Side-chain replacements in a minibinder against a Desulfovibrionaceae AMP-binding protein

Target sequence, possibly one domain of the AMP-binding protein: MKSTTHEKLRPSRYRDYMAAYAINVPANYNFAYDFLDARAAEEPDRLAMIHVDDGGTRREYSFGFFQKESMKLASALSAKGVKKGDRVMLILYRRMEYWVSMLALCRIGALPIPSPSLLTPHDIEFRVNFAKVSCVICEDSLTARVEAAKPKCPSLQLLIDIPS

Starting 65-residue minibinder: SDDLSEYEPFQLADNLVLFYKPETGSGFVVFLDKDDEPEILRFDNFQALLQFIFENVEEFRFSFS

Predicted complex (target, then binder):
């Protein structure tokens, strides 16, 4: 029996999905290597995400796009010393690079700490110390605020800006 | 029930708000349906959230507002 897939199915599907996910997830599962890479290998052009900007311009991003970009970013982060278990704060407001960063951290086994973008240096200091953040990934426009907080953040070893 | 004061909201999409603990990055998402009660979907790790997002592309629009 077929049903319409475009209405309220996604919340029901989410619960079914999480139940199946929890039951069938193997030990050492990694979403980027075990799902994203497999999907990108089989269907690189398959739609993975839709982004709509403030002007209403719709852009579609494929699994191949996320595979390629997340591998590039993971390699760059690893070269700069980001390791499995590191807590990495993301100060990236509604940019596609936010999701690329999430996937790159998944590849490394680092832990993403989401953050709002409107933070003072004191707000950054509090959040970094509270979560024991070792690396901040942020937009170029925010680097000065993070640098201002850094002297009071003993865990913070690395600041990475995402090119615009 | 969990104490929401330990969590910070972060809007992931027009219809999806993440609540997370800054220290660990664990939390839950609130799925906002304009016509129904909000639904709370919990996760212990971001990989489950990633799978949900990337498997349900038609349900989410990631936008500036």
């Amino acid at each position: 029996m077929k049903s319409t897939t475009h209405e309220k199915l996604r919340p029901s599907r989410y619960r079914d999905y999480m139940a199946a996910y929890a039951i069938n997830v193997p030990a050492n599962y990694n979403f980027a290597y075990d799902f994203l890479d497999a999907r990108a290998a089989e269907e690189p052009d398959r739609l993975a995400m839709i982004h709509v900007d403030d002007g209403g311009t719709r852009r579609e991003y494929s699994f191949g796009f996320f595979q390629k970009e997340s591998m590039k970013l993971a390699s760059a982060l690893s070269a700069k010393g980001v390791k499995k278990g590191d807590r990495v704060m993301l100060i990236l407001y509604r940019r596609m690079e936010y999701w690329v960063s999430m996937l790159a951290l998944c590849r490394i086994g680092a832990l993403p700490i989401p953050s709002p973008s409107l933070l003072t240096p004191h707000d950054i200091e509090f959040r970094v110390n509270f979560a024991k953040v070792s690396c901040v990934i942020c937009e170029d426009s925010l680097t000065a605020r993070v640098e201002a907080a850094k002297p009071k953040c003993p865990s913070l070893q690395l600041l990475i800006d995402i090119p615009s | 029930s969990d104490d929401l004061s330990e969590y910070e909201p972060f809007q992931l999409a027009d219809n999806l708000v993440l609540f997370y603990k800054p220290e660990t990055g664990s939390g839950f998402v609130v799925f906002l349906d304009k016509d129904d009660e909000p639904e709370i979907l919990r996760f212990d790790n971001f990989q489950a959230l990633l799978q949900f997002i990337f498997e349900n592309v038609e349900e989410f629009r990631f936008s500036f507002s």

The site centred on a hydrophobic target surface that included Phe31, Met49, Trp99, Met102 and Leu103, with Arg94 and Arg127 nearby. The binder covered it with a helix, a C-terminal loop and part of its sheet. All structures and binding effects here are model predictions, and experiments might show otherwise.

Round 1, Gln47→Met, left predicted binding essentially unchanged. On the binder's helix, glutamine had hydrogen-bonded to the backbone of target Phe31 and touched Cys106. Methionine lost the bond but lay against target Tyr29, Asn30, Phe31 and Cys106, so broader packing may have compensated. The starting binder remained the best design so far.

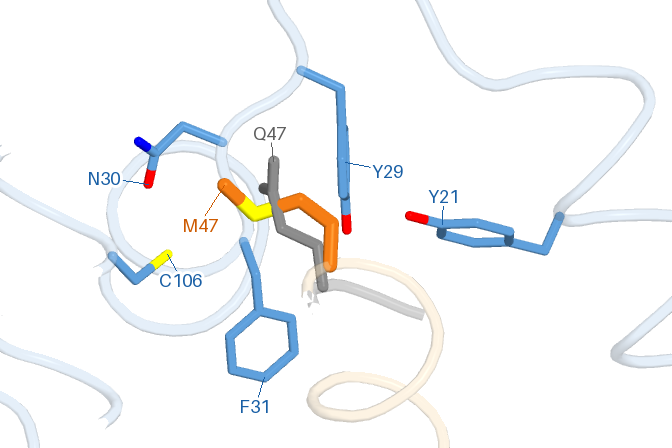
Gln47→Met near target Tyr29, Phe31 and Cys106, with the old side chain gray, the new one orange and target residues blue. Dashes in these pictures mark polar contacts in a single prediction; the text follows the consensus of the predictions, so the two can differ.

In round 2, Gln51→Val made little difference to predicted affinity and was not kept. This helical glutamine had touched target Tyr17, Tyr21 and Phe31 and hydrogen-bonded to Tyr29. In a shifted pose, the shorter valine met only Tyr29 and Phe31, suggesting that the bond was dispensable.

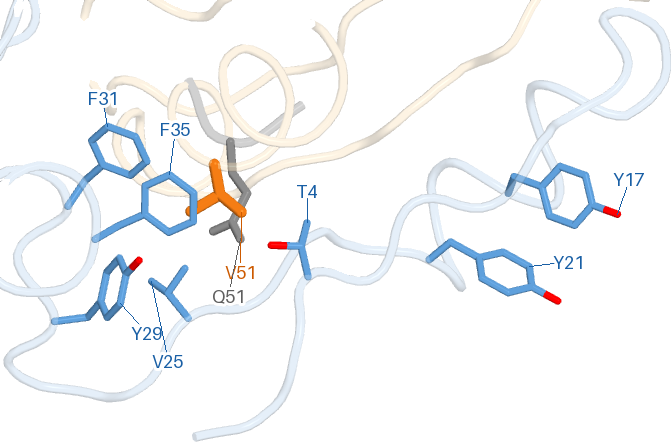
Gln51→Val with target Tyr17, Tyr21, Tyr29 and Phe31.

Glu59→Asn, in round 3, was also neutral by the model and was set aside. The loop glutamate had only grazed target His6 and Glu7, and asparagine made no lasting contact. Although the pose moved, this position apparently contributed little.

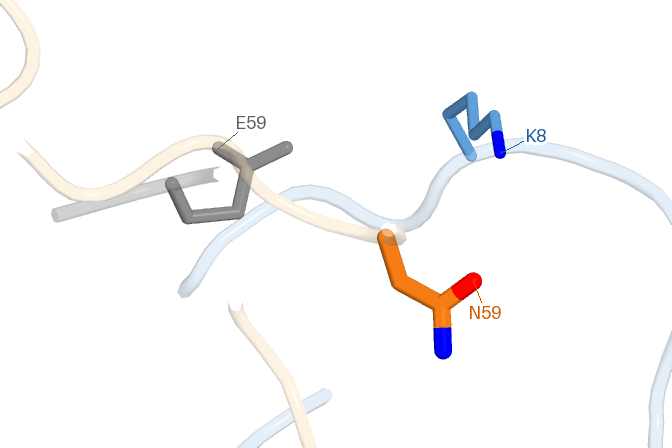
Glu59→Asn near target Lys8, with the old binder superposed on the new pose.

Round 4 introduced Ile40→Val + Phe46→Trp + Gln47→Asn + Gln51→Arg, and predicted affinity rose. On the helix, Trp46 retained contact with target Met102 and Pro112 and extended its larger ring to Pro114. Asn47 hydrogen-bonded to the target backbone at Tyr29 as well as Phe31, while Arg51 lay against both those residues. Val40, on the fourth strand, scarcely reached the target, but the pose shifted and nearby binder Arg42 paired backbones with target Ile23. No single replacement could be credited, and all four entered the best design so far.

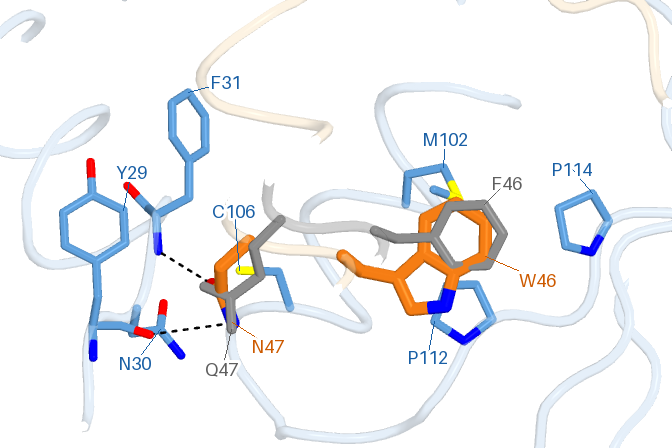
Gln47→Asn + Phe46→Trp with target Tyr29, Phe31, Met102, Pro112 and Pro114.

With Asn47→Tyr in round 5, predicted binding was weaker, so asparagine stayed. Tyrosine packed against target Tyr29, Asn30, Phe31 and Cys106 but gave up the hydrogen bonds to the backbone, and binder Leu50 lost target Leu103. Since methionine had earlier been tolerated without such bonding, the ring's bulk may have been part of the cost.

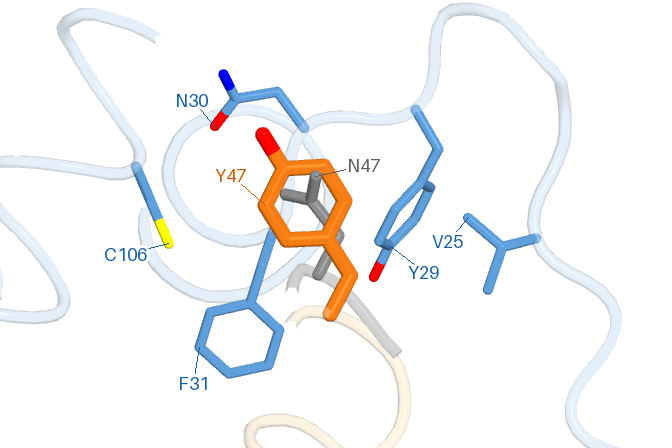
Asn47→Tyr with target Tyr29, Asn30, Phe31 and Cys106.

Round 6, Asp33→Leu + Pro38→Phe + Leu50→Asn + Phe54→Leu, brought a large predicted loss and was discarded. The model could not place this variant reliably. Binder Asp33 and Pro38 had lacked stable contacts, whereas Leu50 and Phe54 had anchored the helix against target Phe31, Leu103 and the surrounding hydrophobic residues. Making one anchor polar and shrinking the other was a plausible cause, though neither was tested alone.

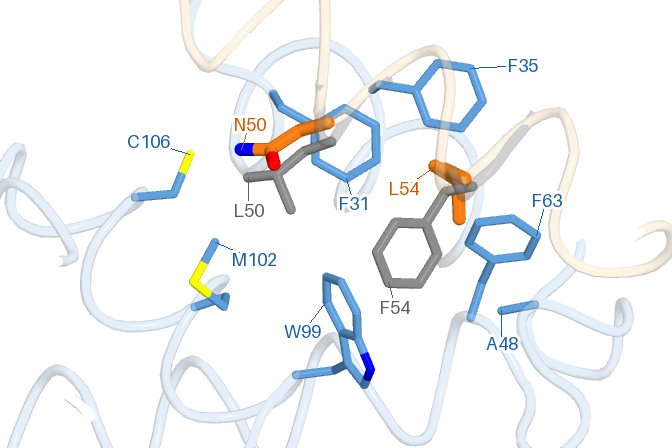
Phe54→Leu + Leu50→Asn, superposed on the earlier design's pose, with target Phe31, Phe63, Trp99 and Met102.

In round 7, Val57→Pro gave a predicted gain and was carried forward. Lying just beyond the binder's helix, proline kept valine's contacts with target Leu47 and Ala48 but not Met49. The pose adjusted, bringing binder Phe54 against target Trp99 and binder Tyr20 against target Ile113. Proline restricts the backbone and may have held the loop in a favorable shape.

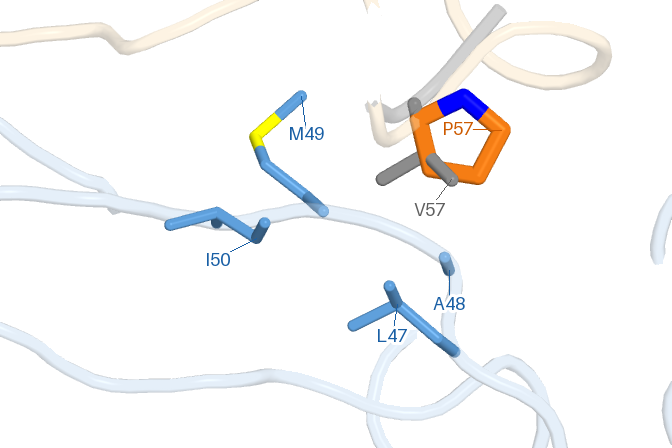
Val57→Pro with target Leu47, Ala48 and Met49.

The round 8 variant, Tyr20→Ile + Trp46→Leu + Ala48→Phe + Phe64→Trp, was predicted to bind much more weakly and was dropped. Ile20, on the second strand, could not reproduce tyrosine's hydrogen bond to the backbone of target Pro114, and Leu46 no longer reached that proline. Binder Phe48 found target Met18 and Tyr21 in place of Ile23, while Trp64 in the terminal loop kept target Arg94 but lost Asp54 and Tyr93. The pose shifted too, and the penalty could not be apportioned.

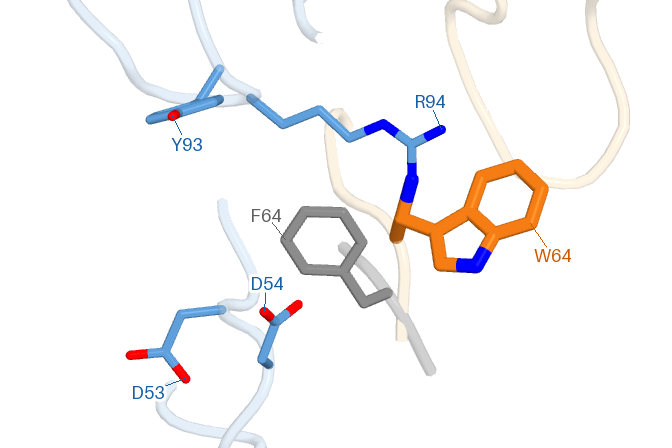
Phe64→Trp with target Asp53, Asp54, Tyr93 and Arg94.

Predicted affinity held steady with Ile53→Val in round 9, and isoleucine was retained. Both branched side chains rested on target Trp99 from the binder's helix, so the extra carbon seemed unnecessary.

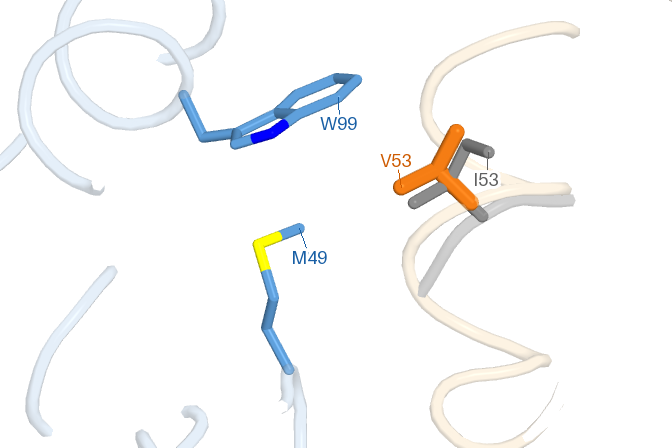
Ile53→Val with target Met49 and Trp99.

Round 10 tested Glu58→Asp, with no appreciable predicted effect. The loop glutamate had just brushed target Leu47, and the shorter aspartate kept the charge without any persistent contact. The best design so far was unchanged.

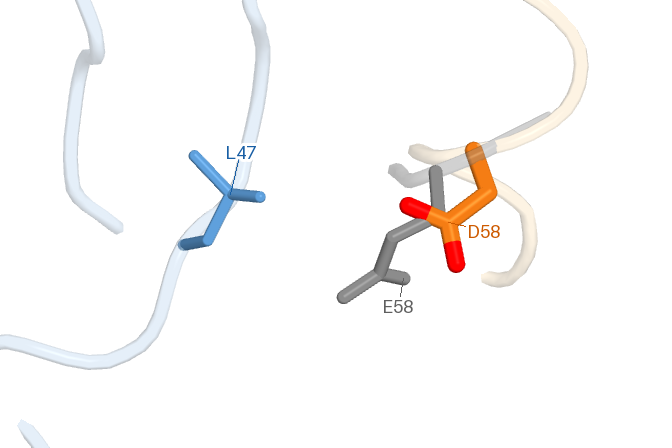
Glu58→Asp beside target Leu47.

In round 11, Ala48→Glu + Ile53→Met + Phe54→Met + Arg61→Gln made binding less likely, by the model, and was not adopted. Binder Glu48 traded target Ile23 and Val25 for Tyr21. Met53 added target Met49, while Met54 kept most of phenylalanine's partners but lost Trp99. Gln61 stayed on target Ile50 and removed a positive charge near target Arg58. That relief, and a new salt bridge from binder Glu55 to target Arg39 in the shifted pose, may have been outweighed by poorer hydrophobic fit.

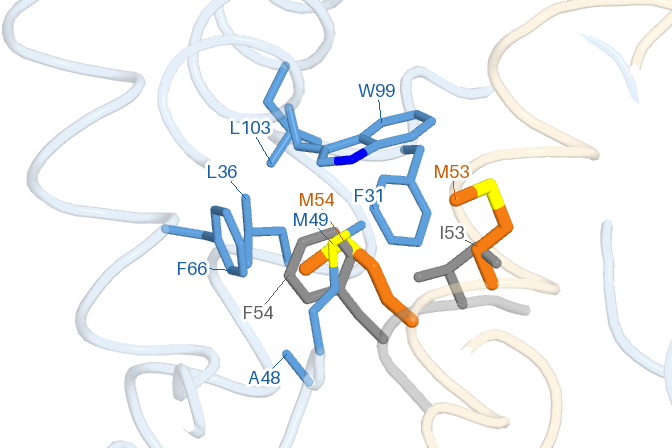
Phe54→Met + Ile53→Met with target Phe31, Met49, Phe66, Trp99 and Leu103.

Pro38→Val, in round 12, made predicted binding stronger and joined the best design so far. On the fourth strand, proline had grazed target Tyr17, and valine only brushed Tyr17 and Lys8. Far from the replacement, binder Ser65 gained a backbone hydrogen bond to target Arg94. The local contacts did not explain the gain, although valine generally suits a strand better than proline does.

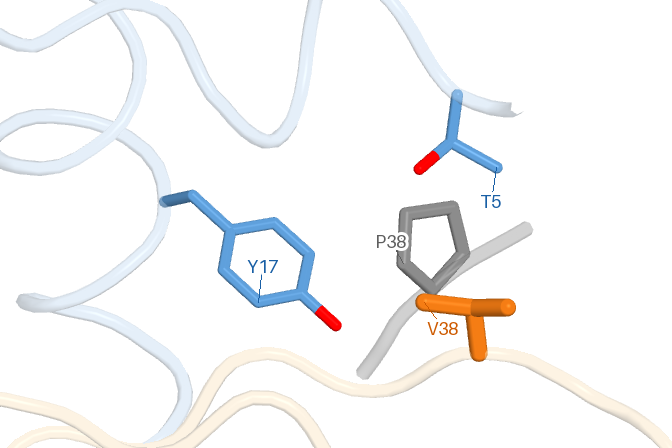
Pro38→Val with target Thr5 and Tyr17.

Round 13 repeated Ile53→Val on this new background, and predicted binding was again about the same. Valine preserved the contact with target Trp99 but was not kept. The bond from binder Ser65 to target Arg94 disappeared, suggesting that it was not essential to the preceding gain.

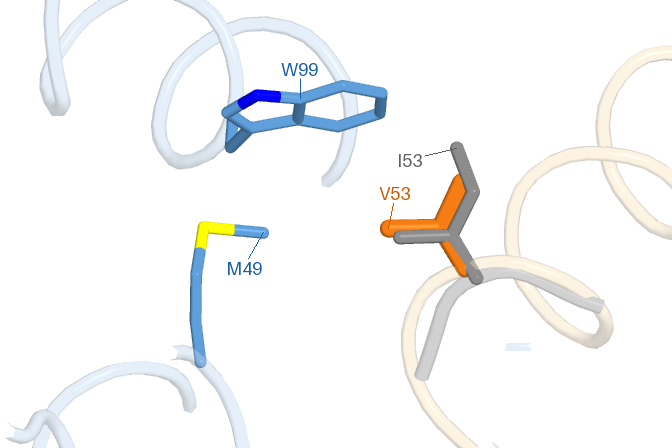
Ile53→Val beside target Met49 and Trp99.

Pro22→Ile produced neither a predicted gain nor a loss in round 14, so proline stayed. It had only skimmed target Ile113 and Ala131 from a binder loop, whereas isoleucine packed on Phe130 and Ala131. Added hydrophobic contact at this edge brought no evident benefit.

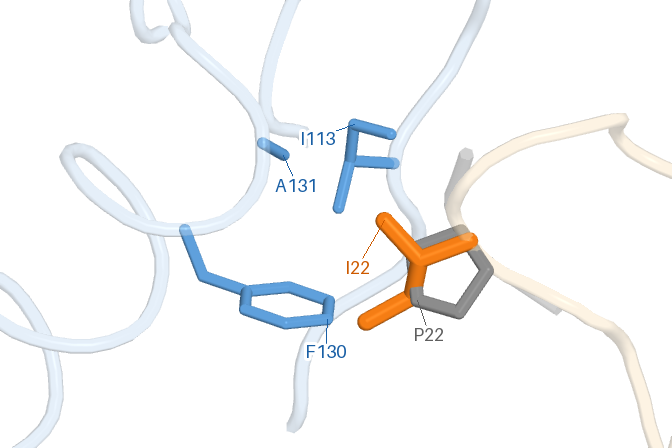
Pro22→Ile with target Ile113, Phe130 and Ala131.

In round 15, Leu12→Val + Phe28→Leu + Val40→Phe + Phe62→Trp caused predicted affinity to fall sharply, and the set was rejected. In the binder's sheet, Val12 kept target Trp99 but lost Tyr98, Leu28 lost target Tyr14 and Met18, and Phe40 gained target Leu9 but gave up a backbone hydrogen bond to Tyr17. In the terminal loop, Trp62 lost target His51 and the backbone pairing with Val52. Thinner packing and a disturbed loop could both have contributed.

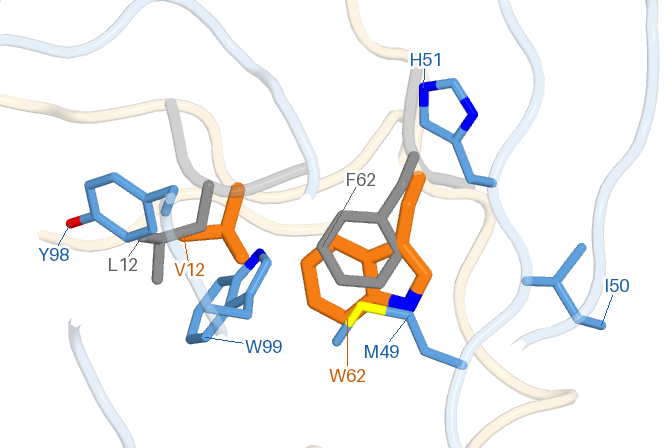
Phe62→Trp + Leu12→Val with target Met49, His51, Tyr98 and Trp99.

After Glu8→Gln in round 16, the binder was predicted to bind more tightly and became the best design so far. On the first strand, a salt bridge to target Arg127 gave way to a neutral hydrogen bond with the same residue. The contacts alone did not account for this, but an amide may be less costly than a carboxylate to remove from water.

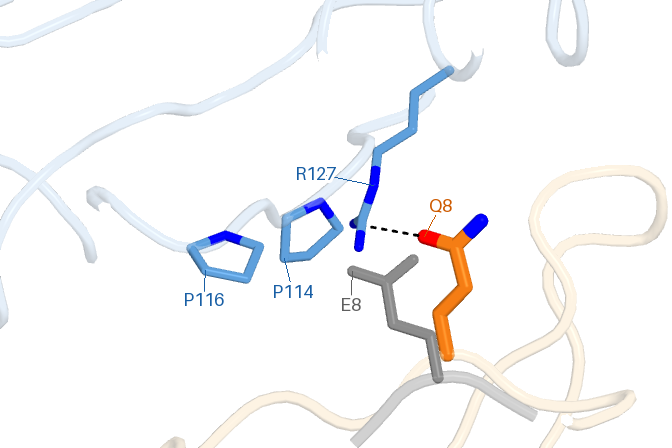
Glu8→Gln with target Pro114, Pro116 and Arg127.

Round 17, Pro57→Met, resulted in a predicted loss, and proline was kept. Methionine touched target Ala48 and Met49 rather than Leu47 and Ala48. Further along the loop, binder Phe62 lost target His51 and its backbone pairing with Val52. With both valine and methionine faring worse than proline, backbone restraint seemed the likely advantage.

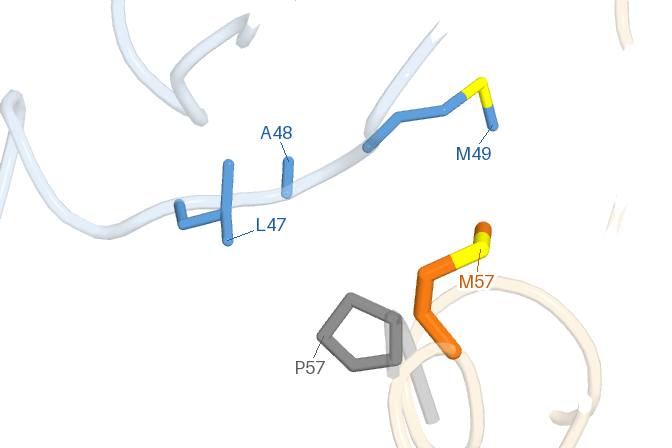
Pro57→Met with target Leu47, Ala48 and Met49.

For Ala13→Tyr + Asn45→Leu + Phe62→Met + Ser65→Tyr, in round 18, predicted binding was far weaker, and nothing was carried forward. Tyr13, on the first strand, reached target Trp99, but both it and the terminal Tyr65 lost their predecessors' backbone hydrogen bonds to target Arg94. Met62 kept only target His51, losing Met49, Trp99 and the Val52 pairing, while Leu45 gave up a marginal contact with target Val25. The pose shifted, and binder Tyr20 lost its bond to target Pro114, leaving several possible causes.

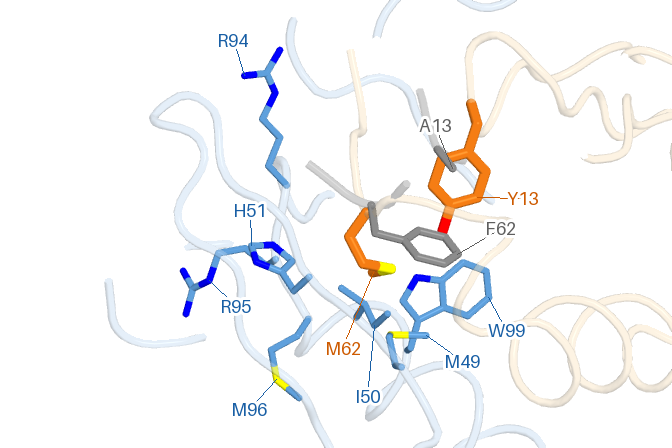
Phe62→Met + Ala13→Tyr with target Met49, His51, Arg94 and Trp99.

Round 19 combined Tyr20→Phe + Val40→Ile + Trp46→Phe + Asn47→Gln, for a large predicted loss, and was not retained. Phe20 still packed on target Ile113 and Pro114 but lacked the hydroxyl that had bonded to the backbone. The other replacements restored starting residues: Ile40 lost target Met18 and Phe46 lost target Met102, although Gln47 kept the bonds to the target backbone and packed more widely. The missing hydroxyl was a reasonable suspect, but its effect was not isolated.

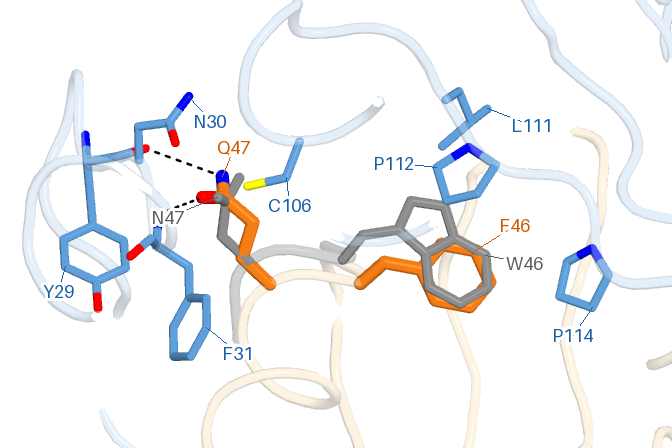
Asn47→Gln + Trp46→Phe with target Tyr29, Phe31, Cys106, Pro112 and Pro114.

The best design overall came from round 16 and carried Glu8→Gln + Pro38→Val + Ile40→Val + Phe46→Trp + Gln47→Asn + Gln51→Arg + Val57→Pro. It had a confidently modelled interface and was predicted to bind much more tightly than the starting binder.

Final sequence: SDDLSEYQPFQLADNLVLFYKPETGSGFVVFLDKDDEVEVLRFDNWNALLRFIFENPEEFRFSFS

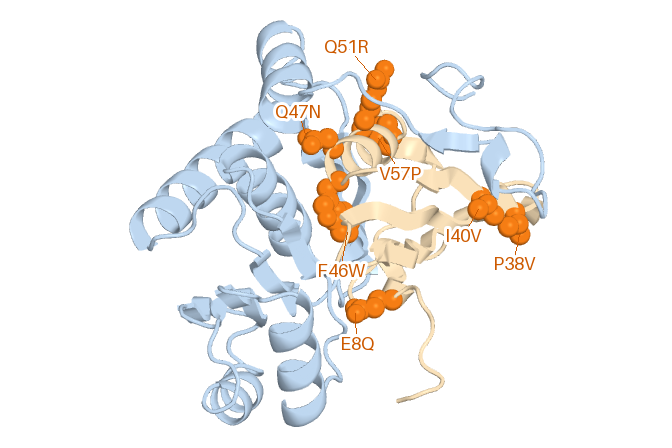
The whole final complex, with the target pale blue, the binder pale orange and side chains that differ from the start as orange spheres.

The predictions favored a hydrophobic helix face, with binder Leu50 and Phe54 against target Phe31, Trp99 and Leu103, and a large aromatic at position 46 spanning target Met102, Pro112 and Pro114. Beside these, they favored binder Asn47 bonding to the backbone of target Tyr29 and Phe31, and binder Tyr20 bonding to that of target Pro114. Binder Phe62 and Phe64 held the terminal loop along target Met49 to Asp54. Support for most of these choices came from contacts and grouped replacements, so their individual importance remained uncertain.

Single replacements gave clearer support for proline at binder position 57, valine at 38 and a neutral amide at 8, facing target Arg127. Positions 22, 51, 53, 58 and 59 tolerated the single changes tried. The predictions argued against tyrosine at 47 and methionine at 57 and, more tentatively, against shrinking the hydrophobic anchors or making them polar, removing the Tyr20 hydroxyl, or disturbing the terminal loop's backbone pairing with target Val52.